# Substitutions in a minibinder against lumazine synthase

The target is 6,7-dimethyl-8-ribityllumazine synthase: MAKILILESIQNEYLASKILSSVNDILEENKFTIDTISVNEPFSLLCSASTSLELHDYDGVIILGTVFKDTPLENKLIYQEILRCFCDLSVHYALPVGFGMVLATDKEAAFSSIEKKARTAAHSCVDLIKFKNQFGLIANESFARYNN

The starting binder has 64 residues in three helices: NRIRAAGQLTALSVLIDLTDGEDEELVRAYDALNDAYEADDLSGVDFDEIQRIIAEAADRVRNQ

Predicted structure:
């Protein structure tokens, strides 16, 4: 049974509950089991991901969260660094990662955009897991035919 | 197809946020591609045009 790790730093309990419910529906429809880790700031996502991936086998990771800043430059720098770090993590573990982070100036902007991005991140992660599994099946089938 | 769309949606999403939602071409491309992706009907999607939009926006962001 395939398992997905959700890491979230949405920083609003009501919004987090709504977004996680929407993502869970998508994942459960696709027969995935889910672990969720909630952190109170975006930089904590990386340590939580690294620790969890060393302890458990996951088929994919979905990153959900909001980045709020006092200035646009700081928001952009933090957002870009999180994106870069999770791309590196995906390559390091050969692991599908769905990216659902929002860079927002206020809570209203975050509310209007994060659900759509979270849903896309979930679907993308599922599609990448299925794509990766199809390559494994094709390779194994070709090997079995050749040796049989 | 779905994998290419998912990648382009991620790129568009990041670029929209980095340009503060002010690039209307990016927003229109994202909304249209996302609607097609959610509907699982990518038959009308011009992936090469979307890639051009992404590349031009990425260049503008990089030169800031």
């Amino acid at each position: 049974m395939a398992k997905i790790l959700i890491l979230e730093s949405i920083q609003n309990e009501y919004l987090a509950s709504k977004i996680l419910s929407s993502v869970n529906d998508i994942l459960e429809e696709n027969k995935f089991t889910i672990d969720t880790i909630s952190v109170n700031e975006p930089f904590s996502l990386l340590c939580s991901a690294s620790t969890s991936l060393e302890l458990h086998d996951y088929d994919g990771v979905i990153i959900l969260g909001t980045v709020f800043k006092d200035t646009p430059l700081e928001n952009k720098l933090i957002y870009q660094e999180i994106l870069r770090c999770f791309c590196d993590l995906s390559v390091h573990y050969a692991l599908p990662v769905g990216f659902g982070m929002v860079l927002a100036t206020d809570k209203e902007a975050a509310f209007s955009s994060i659900e759509k991005k979270a849903r896309t991140a979930a679907h993308s992660c599922v599609d990448l897991i299925k794509f990766k599994n199809q390559f494994g099946l094709i390779a194994n089938e070709s090997f079995a035919r050749y040796n049989n | 197809n779905r994998i290419r769309a998912a990648g382009q949606l991620t790129a568009l999403s990041v670029l929209i946020d980095l340009t503060d939602g002010e690039d209307e071409e990016l927003v229109r491309a994202y909304d249209a591609l996302n609607d097609a992706y959610e509907a699982d009907d990518l038959s009308g999607v011009d992936f090469d045009e979307i890639q051009r939009i992404i590349a031009e926006a990425a260049d503008r962001v990089r030169n800031q």

Binder helix 1 runs from target L128 and F131, past S124, to K117, L103 and Y79. Helix 2 lies along the target helix bearing K116, R119, T120, H123 and D127. Throughout, residues numbered above 64 are the target's and the rest are the binder's.

All structures and binding effects here come from computation, not experiment. Each step modifies the parent, the best design so far, and is judged against it.

## Step 1: N34F

N34, on helix 2, rests against target K116 and hydrogen bonds to T120. Phenylalanine here has a positive predicted effect and is kept. F34 retains the K116 contact without the hydrogen bond; elsewhere, E38 gains a bond to H123 and S13 loses one to K117. The ring probably covers the lysine's hydrocarbon stem better.

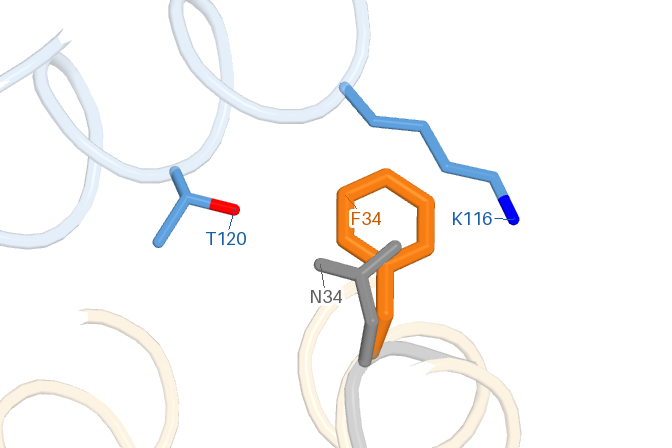
N34F beside target K116 and T120, with the old side chain gray, the new one orange and target residues blue. Dashes in these pictures mark polar contacts in a single prediction; only those that persist from model to model count as bonds in the text.

## Step 2: L18H

L18, on helix 1, touches target K76, Y79 and Q80, and its backbone bonds to K76. With histidine the predicted effect is negative, so leucine stays. H18 meets Y79 and bonds to Q80 but leaves K76, while V14 loses F99 and D17 loses Y79. A rigid, polar ring seems to unsettle this stretch of packing.

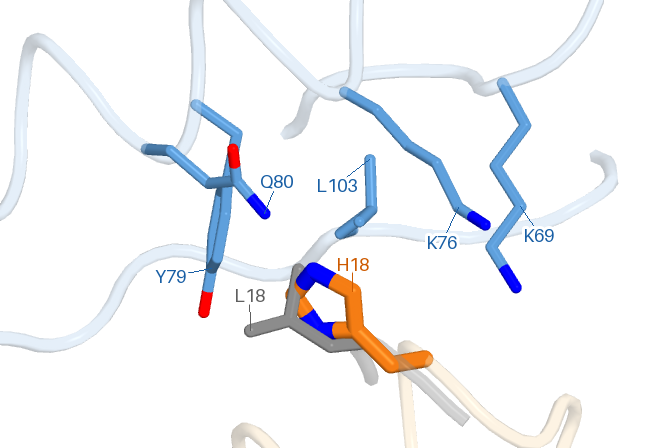
L18H with target K69, K76, Y79, Q80 and L103.

## Step 3: E38Q

On helix 2, E38 forms a salt bridge with target R119 and a hydrogen bond with H123. The predicted effect of glutamine is negative, and the parent stands. Q38 only grazes both partners. Since the size hardly changes, the missing charge is the likely cause.

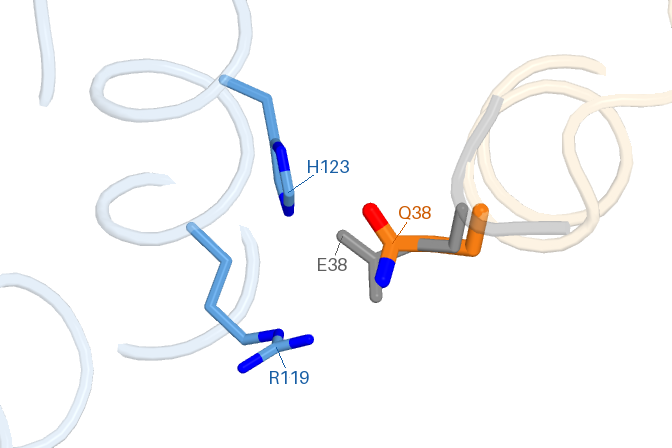
E38Q with target R119 and H123.

## Step 4: Y37R

Y37, also on helix 2, lies against target H123 and hydrogen bonds to D127 and the S124 backbone. Arginine gives a positive predicted effect and joins the parent. R37 stays against H123 and forms a salt bridge with D127, plausibly a better match for that carboxylate. Y30 also gains a bond to T120 and F34 reaches R119, although S13 and D17 lose some packing and R2 sits near the like-charged K130.

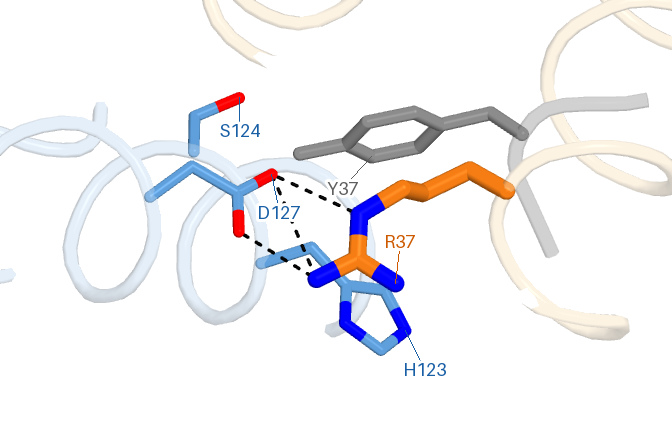
Y37R with target H123, S124 and D127.

## Step 5: F34W

F34 now leans on target K116 and R119. Enlarging it to tryptophan has a negative predicted effect, so F34 remains. W34 still touches K116 and adds hydrogen bonds to its backbone and to T120, but gives up R119. As with asparagine, polar bonds here appear to be worth less than the fit of a phenyl ring.

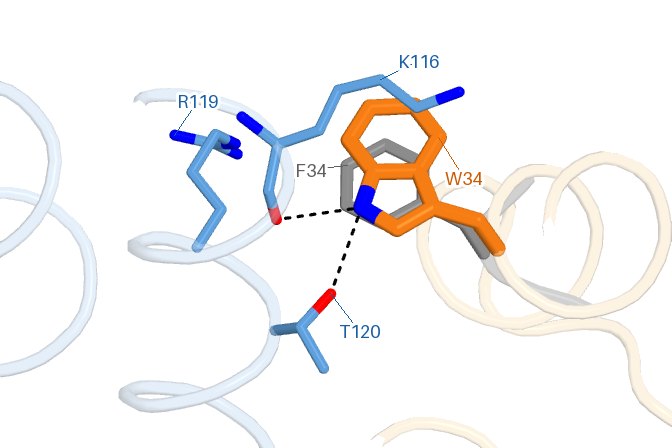
F34W with target K116, R119 and T120.

## Step 6: E38D

This substitution shortens E38, the partner of target R119 and H123, by one methylene. The predicted effect is strongly negative, and glutamate is retained. D38 makes both of the same interactions, so the contacts do not explain the loss. The shorter arm may reach them with poorer geometry.

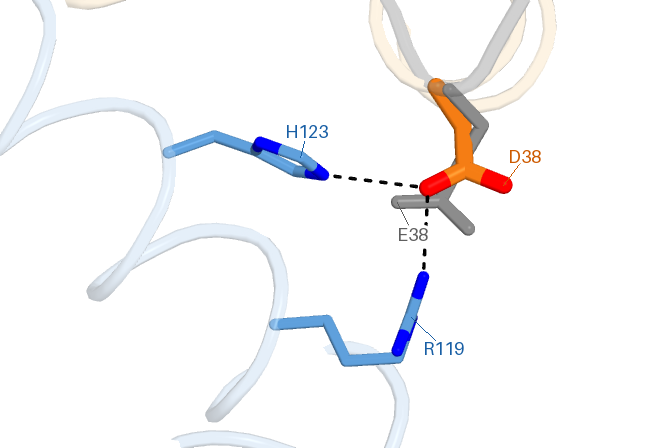
E38D with target R119 and H123.

## Step 7: N1S

N1, at the binder's amino terminus, has no stable contact with the target. For serine the predicted effect is positive, and it is carried forward. S1 makes no lasting contact either, leaving the gain unexplained at the interface. Serine often caps helix starts and might do so here.

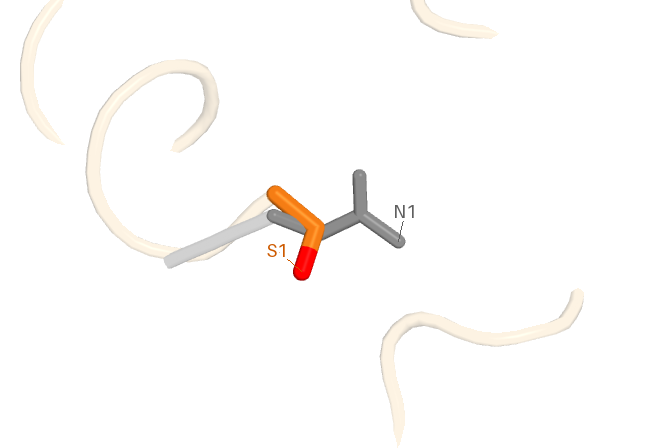
N1S, with no target residue near enough to draw.

## Step 8: R37Y

R37, which touches target H123 and pairs with D127, reverts to tyrosine. The predicted effect is negative, so arginine stays. Y37 bonds to D127 and the backbones of H123 and S124, but the Y30 bond to T120 and the F34 contact with R119 disappear. This mirrors step 4 and suggests that the ion pair and its accompanying contacts outweigh tyrosine's hydrogen bonds.

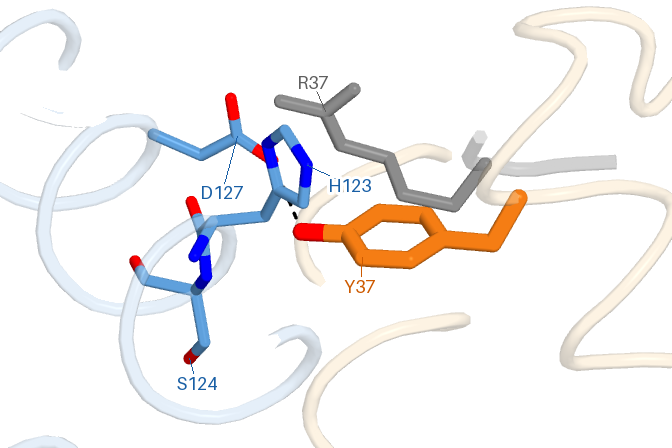
R37Y with target H123, S124 and D127.

## Step 9: V27I

V27 sits on helix 2 without consistently meeting the target. Isoleucine is neutral in the prediction and is not adopted. I27 is equally disengaged, so its extra carbon presumably finds no target surface to cover.

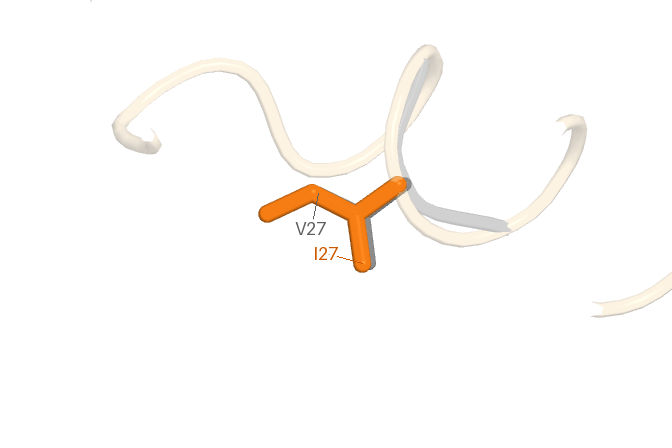
V27I, with no target residue close enough to show.

## Step 10: Y30F

Y30, on helix 2, rests on target K116 and hydrogen bonds to its backbone and to T120. Removing the hydroxyl leaves predicted binding about the same, and the parent keeps tyrosine. F30 loses both bonds but still lies against K116, suggesting that the ring supplies most of what this position offers.

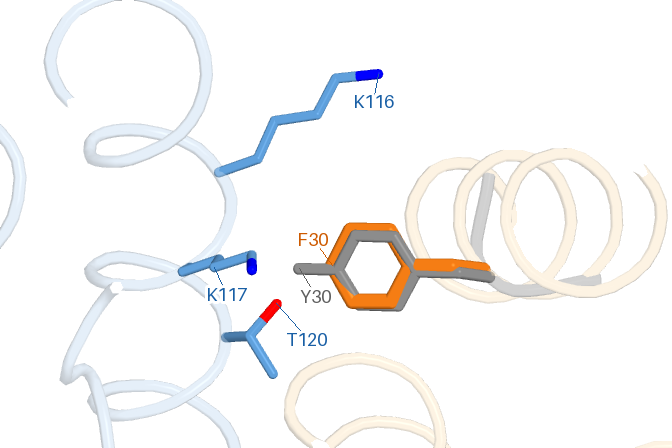
Y30F with target K116, K117 and T120.

## Step 11: A6G

A6, on helix 1, nestles against target S124. Glycine has a negative predicted effect and is discarded. G6 scarcely reaches S124, and R2 loses its salt bridge to D127, although S13 picks up contact with K117. Both the missing methyl and glycine's poor helix propensity could contribute.

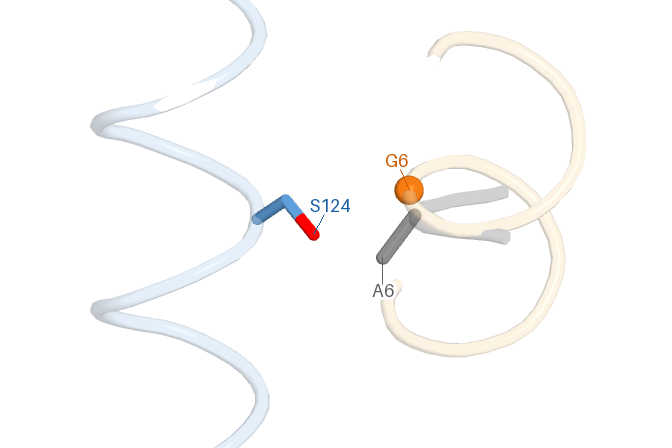
A6G with target S124.

## Step 12: L18M

In the current parent, L18 contacts target Y79 and Q80. The predicted effect of methionine is neutral, so leucine remains. M18 keeps both contacts and adds packing and a backbone hydrogen bond with K76. Given the histidine result, nonpolar character seems to matter more here than exact shape.

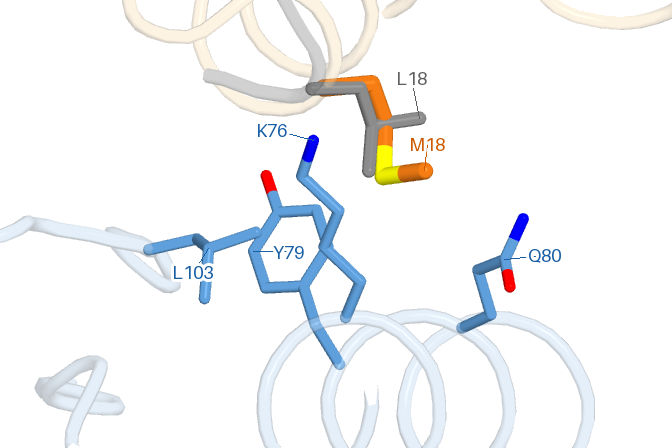
L18M with target K76, Y79, Q80 and L103.

## Step 13: D17L

D17, on helix 1, touches target Y79 and L103, bonds to the L103 backbone and forms a salt bridge with K117. Leucine's predicted effect is strongly negative, and it is rejected. The variant cannot be placed reliably on the target, so its contacts are unknown. Leucine can make neither polar interaction, which suggests that the carboxylate anchors this helix.

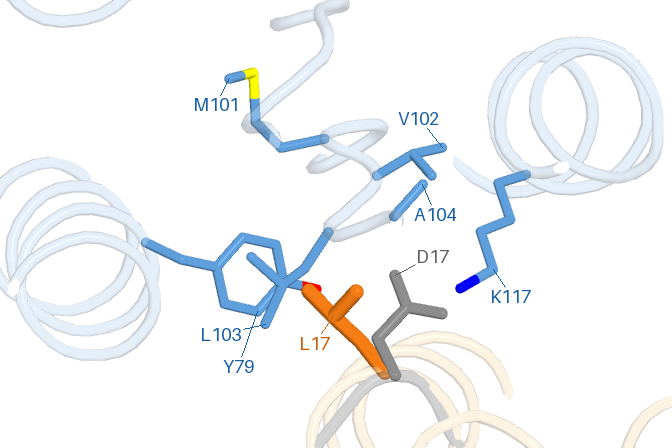
D17L laid onto the parent's pose, with target residues including Y79, L103 and K117.

## Step 14: I3A, L9I, D17E and E38D

On helix 1, I3 contacts target D127, L128 and F131, L9 meets T120, and D17 engages Y79, L103 and K117. On helix 2, E38 holds R119 and H123. Together the substitutions have a strongly negative predicted effect, and none is kept.

The binder adopts a different pose, with A3 against K132, I9 against L128 and D38 just brushing E141. E17 pairs with K117 and bonds to Y79 but loses L103. E38D was already costly alone, and the share of the others cannot be separated.

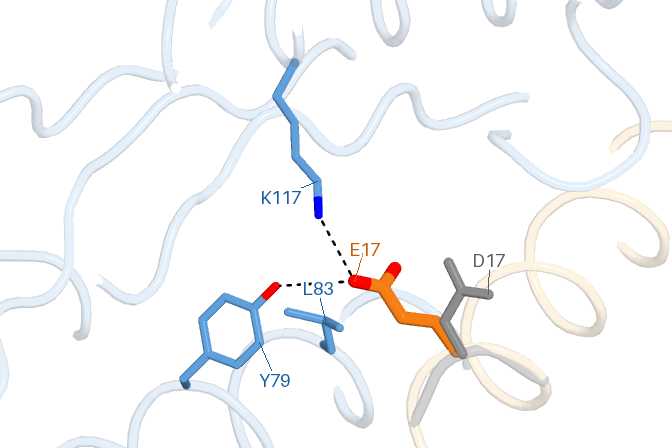
D17E with target Y79, L83 and K117, the parent laid onto the new pose.

## Step 15: R4A, D20P, E49R and A55D

Loop residue D20 now forms a salt bridge with target K69, while R4 on helix 1 and E49 and A55 on helix 3 have no regular target partner. The combined predicted effect is positive, and all four enter the parent.

None of the new residues holds onto the target. The K69 bridge goes, I3 loses D127 and L9 loses T120, so contacts do not account for the gain. A stiffer loop or redistributed charge might help, but no single substitution can be credited.

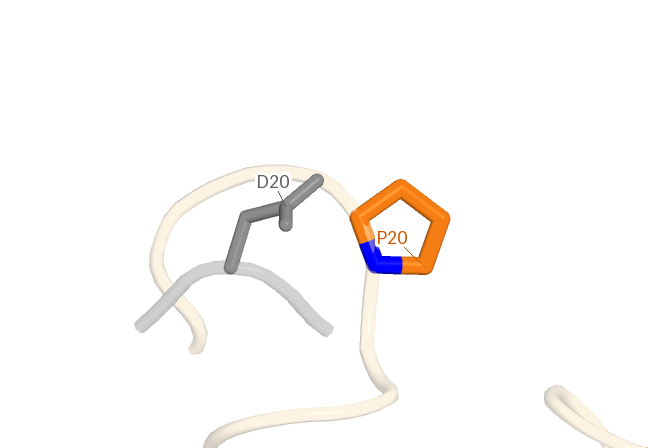
D20P, with the parent laid onto the new pose and no target residue near enough to draw.

## Step 16: I3V, S13L, L18M and E38A

I3 lies against target L128 and F131, and the backbone of S13, midway along helix 1, bonds to K117. L18 touches K76, Y79 and Q80, and E38 engages R119 and H123. For this set the predicted effect is strongly negative, leaving the parent unchanged.

V3 keeps only F131, L13 rests on K117 and T120, M18 retains leucine's partners, and A38 loses its own. The bonds from A6 to S124 and Y30 to K116 also go. Earlier results at position 38 make E38A a suspect, though this step does not isolate it.

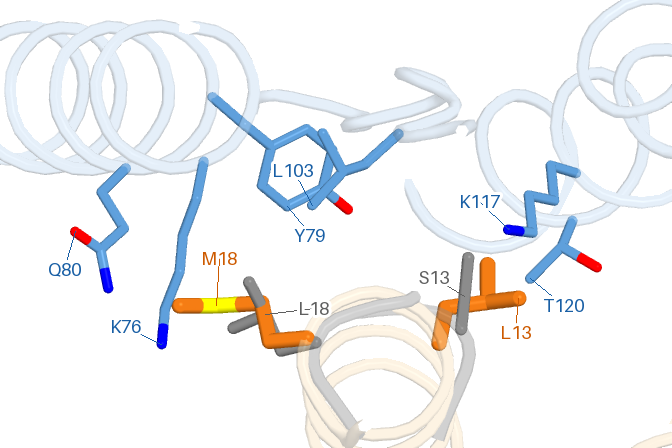
L18M and S13L with target K76, Y79, Q80, L103, K117 and T120.

## Step 17: E38R

Here the charge of E38, still paired with target R119 and bonded to H123, is reversed. The predicted effect is strongly negative, and glutamate stays. R38 makes only glancing contact with R119, probably because attraction has become repulsion.

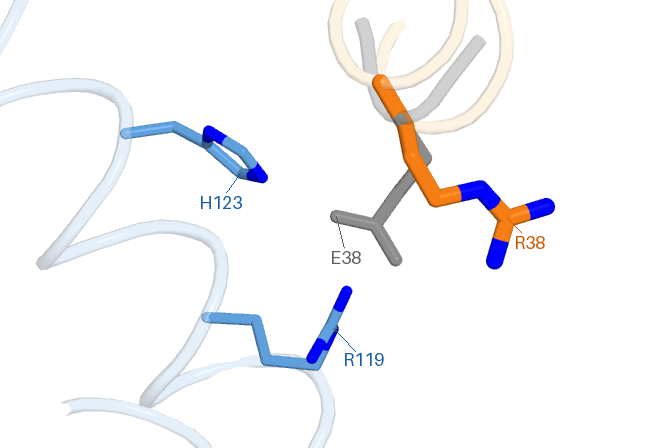
E38R with target R119 and H123.

## The resulting design

The best design carries N1S, R4A, D20P, N34F, Y37R, E49R and A55D: SRIAAAGQLTALSVLIDLTPGEDEELVRAYDALFDAREADDLSGVDFDRIQRIIDEAADRVRNQ

Its predicted binding is far better than that of the starting binder, and its interface is modelled with confidence.

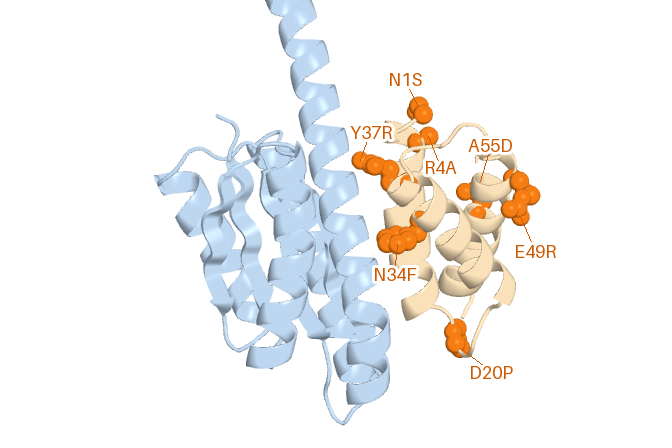
The final complex, with the target pale blue, the binder pale orange and side chains that differ from the start as orange spheres.

## What this target wants

The predictions favor complementary charges at three binder positions: aspartate at 17 for target K117 and the L103 backbone, arginine at 37 for D127, and glutamate at 38 for R119 and H123. Around them, they favor phenylalanine at 34 across K116 and R119, tyrosine or phenylalanine at 30, alanine at 6 against S124, and leucine or methionine at 18 by Y79 and Q80.

The modelled interface also uses I3 against L128 and F131, V14 against L83 and F99, and salt bridges from R2 to D127 and D31 to K116, though none of these positions is tested alone.

The predictions argue against shortening, neutralizing or reversing E38, replacing D17 with leucine, or putting glycine at 6. They also disfavor histidine at 18, tryptophan at 34 and tyrosine at 37, each of which offers new hydrogen bonds at the expense of packing or an ion pair.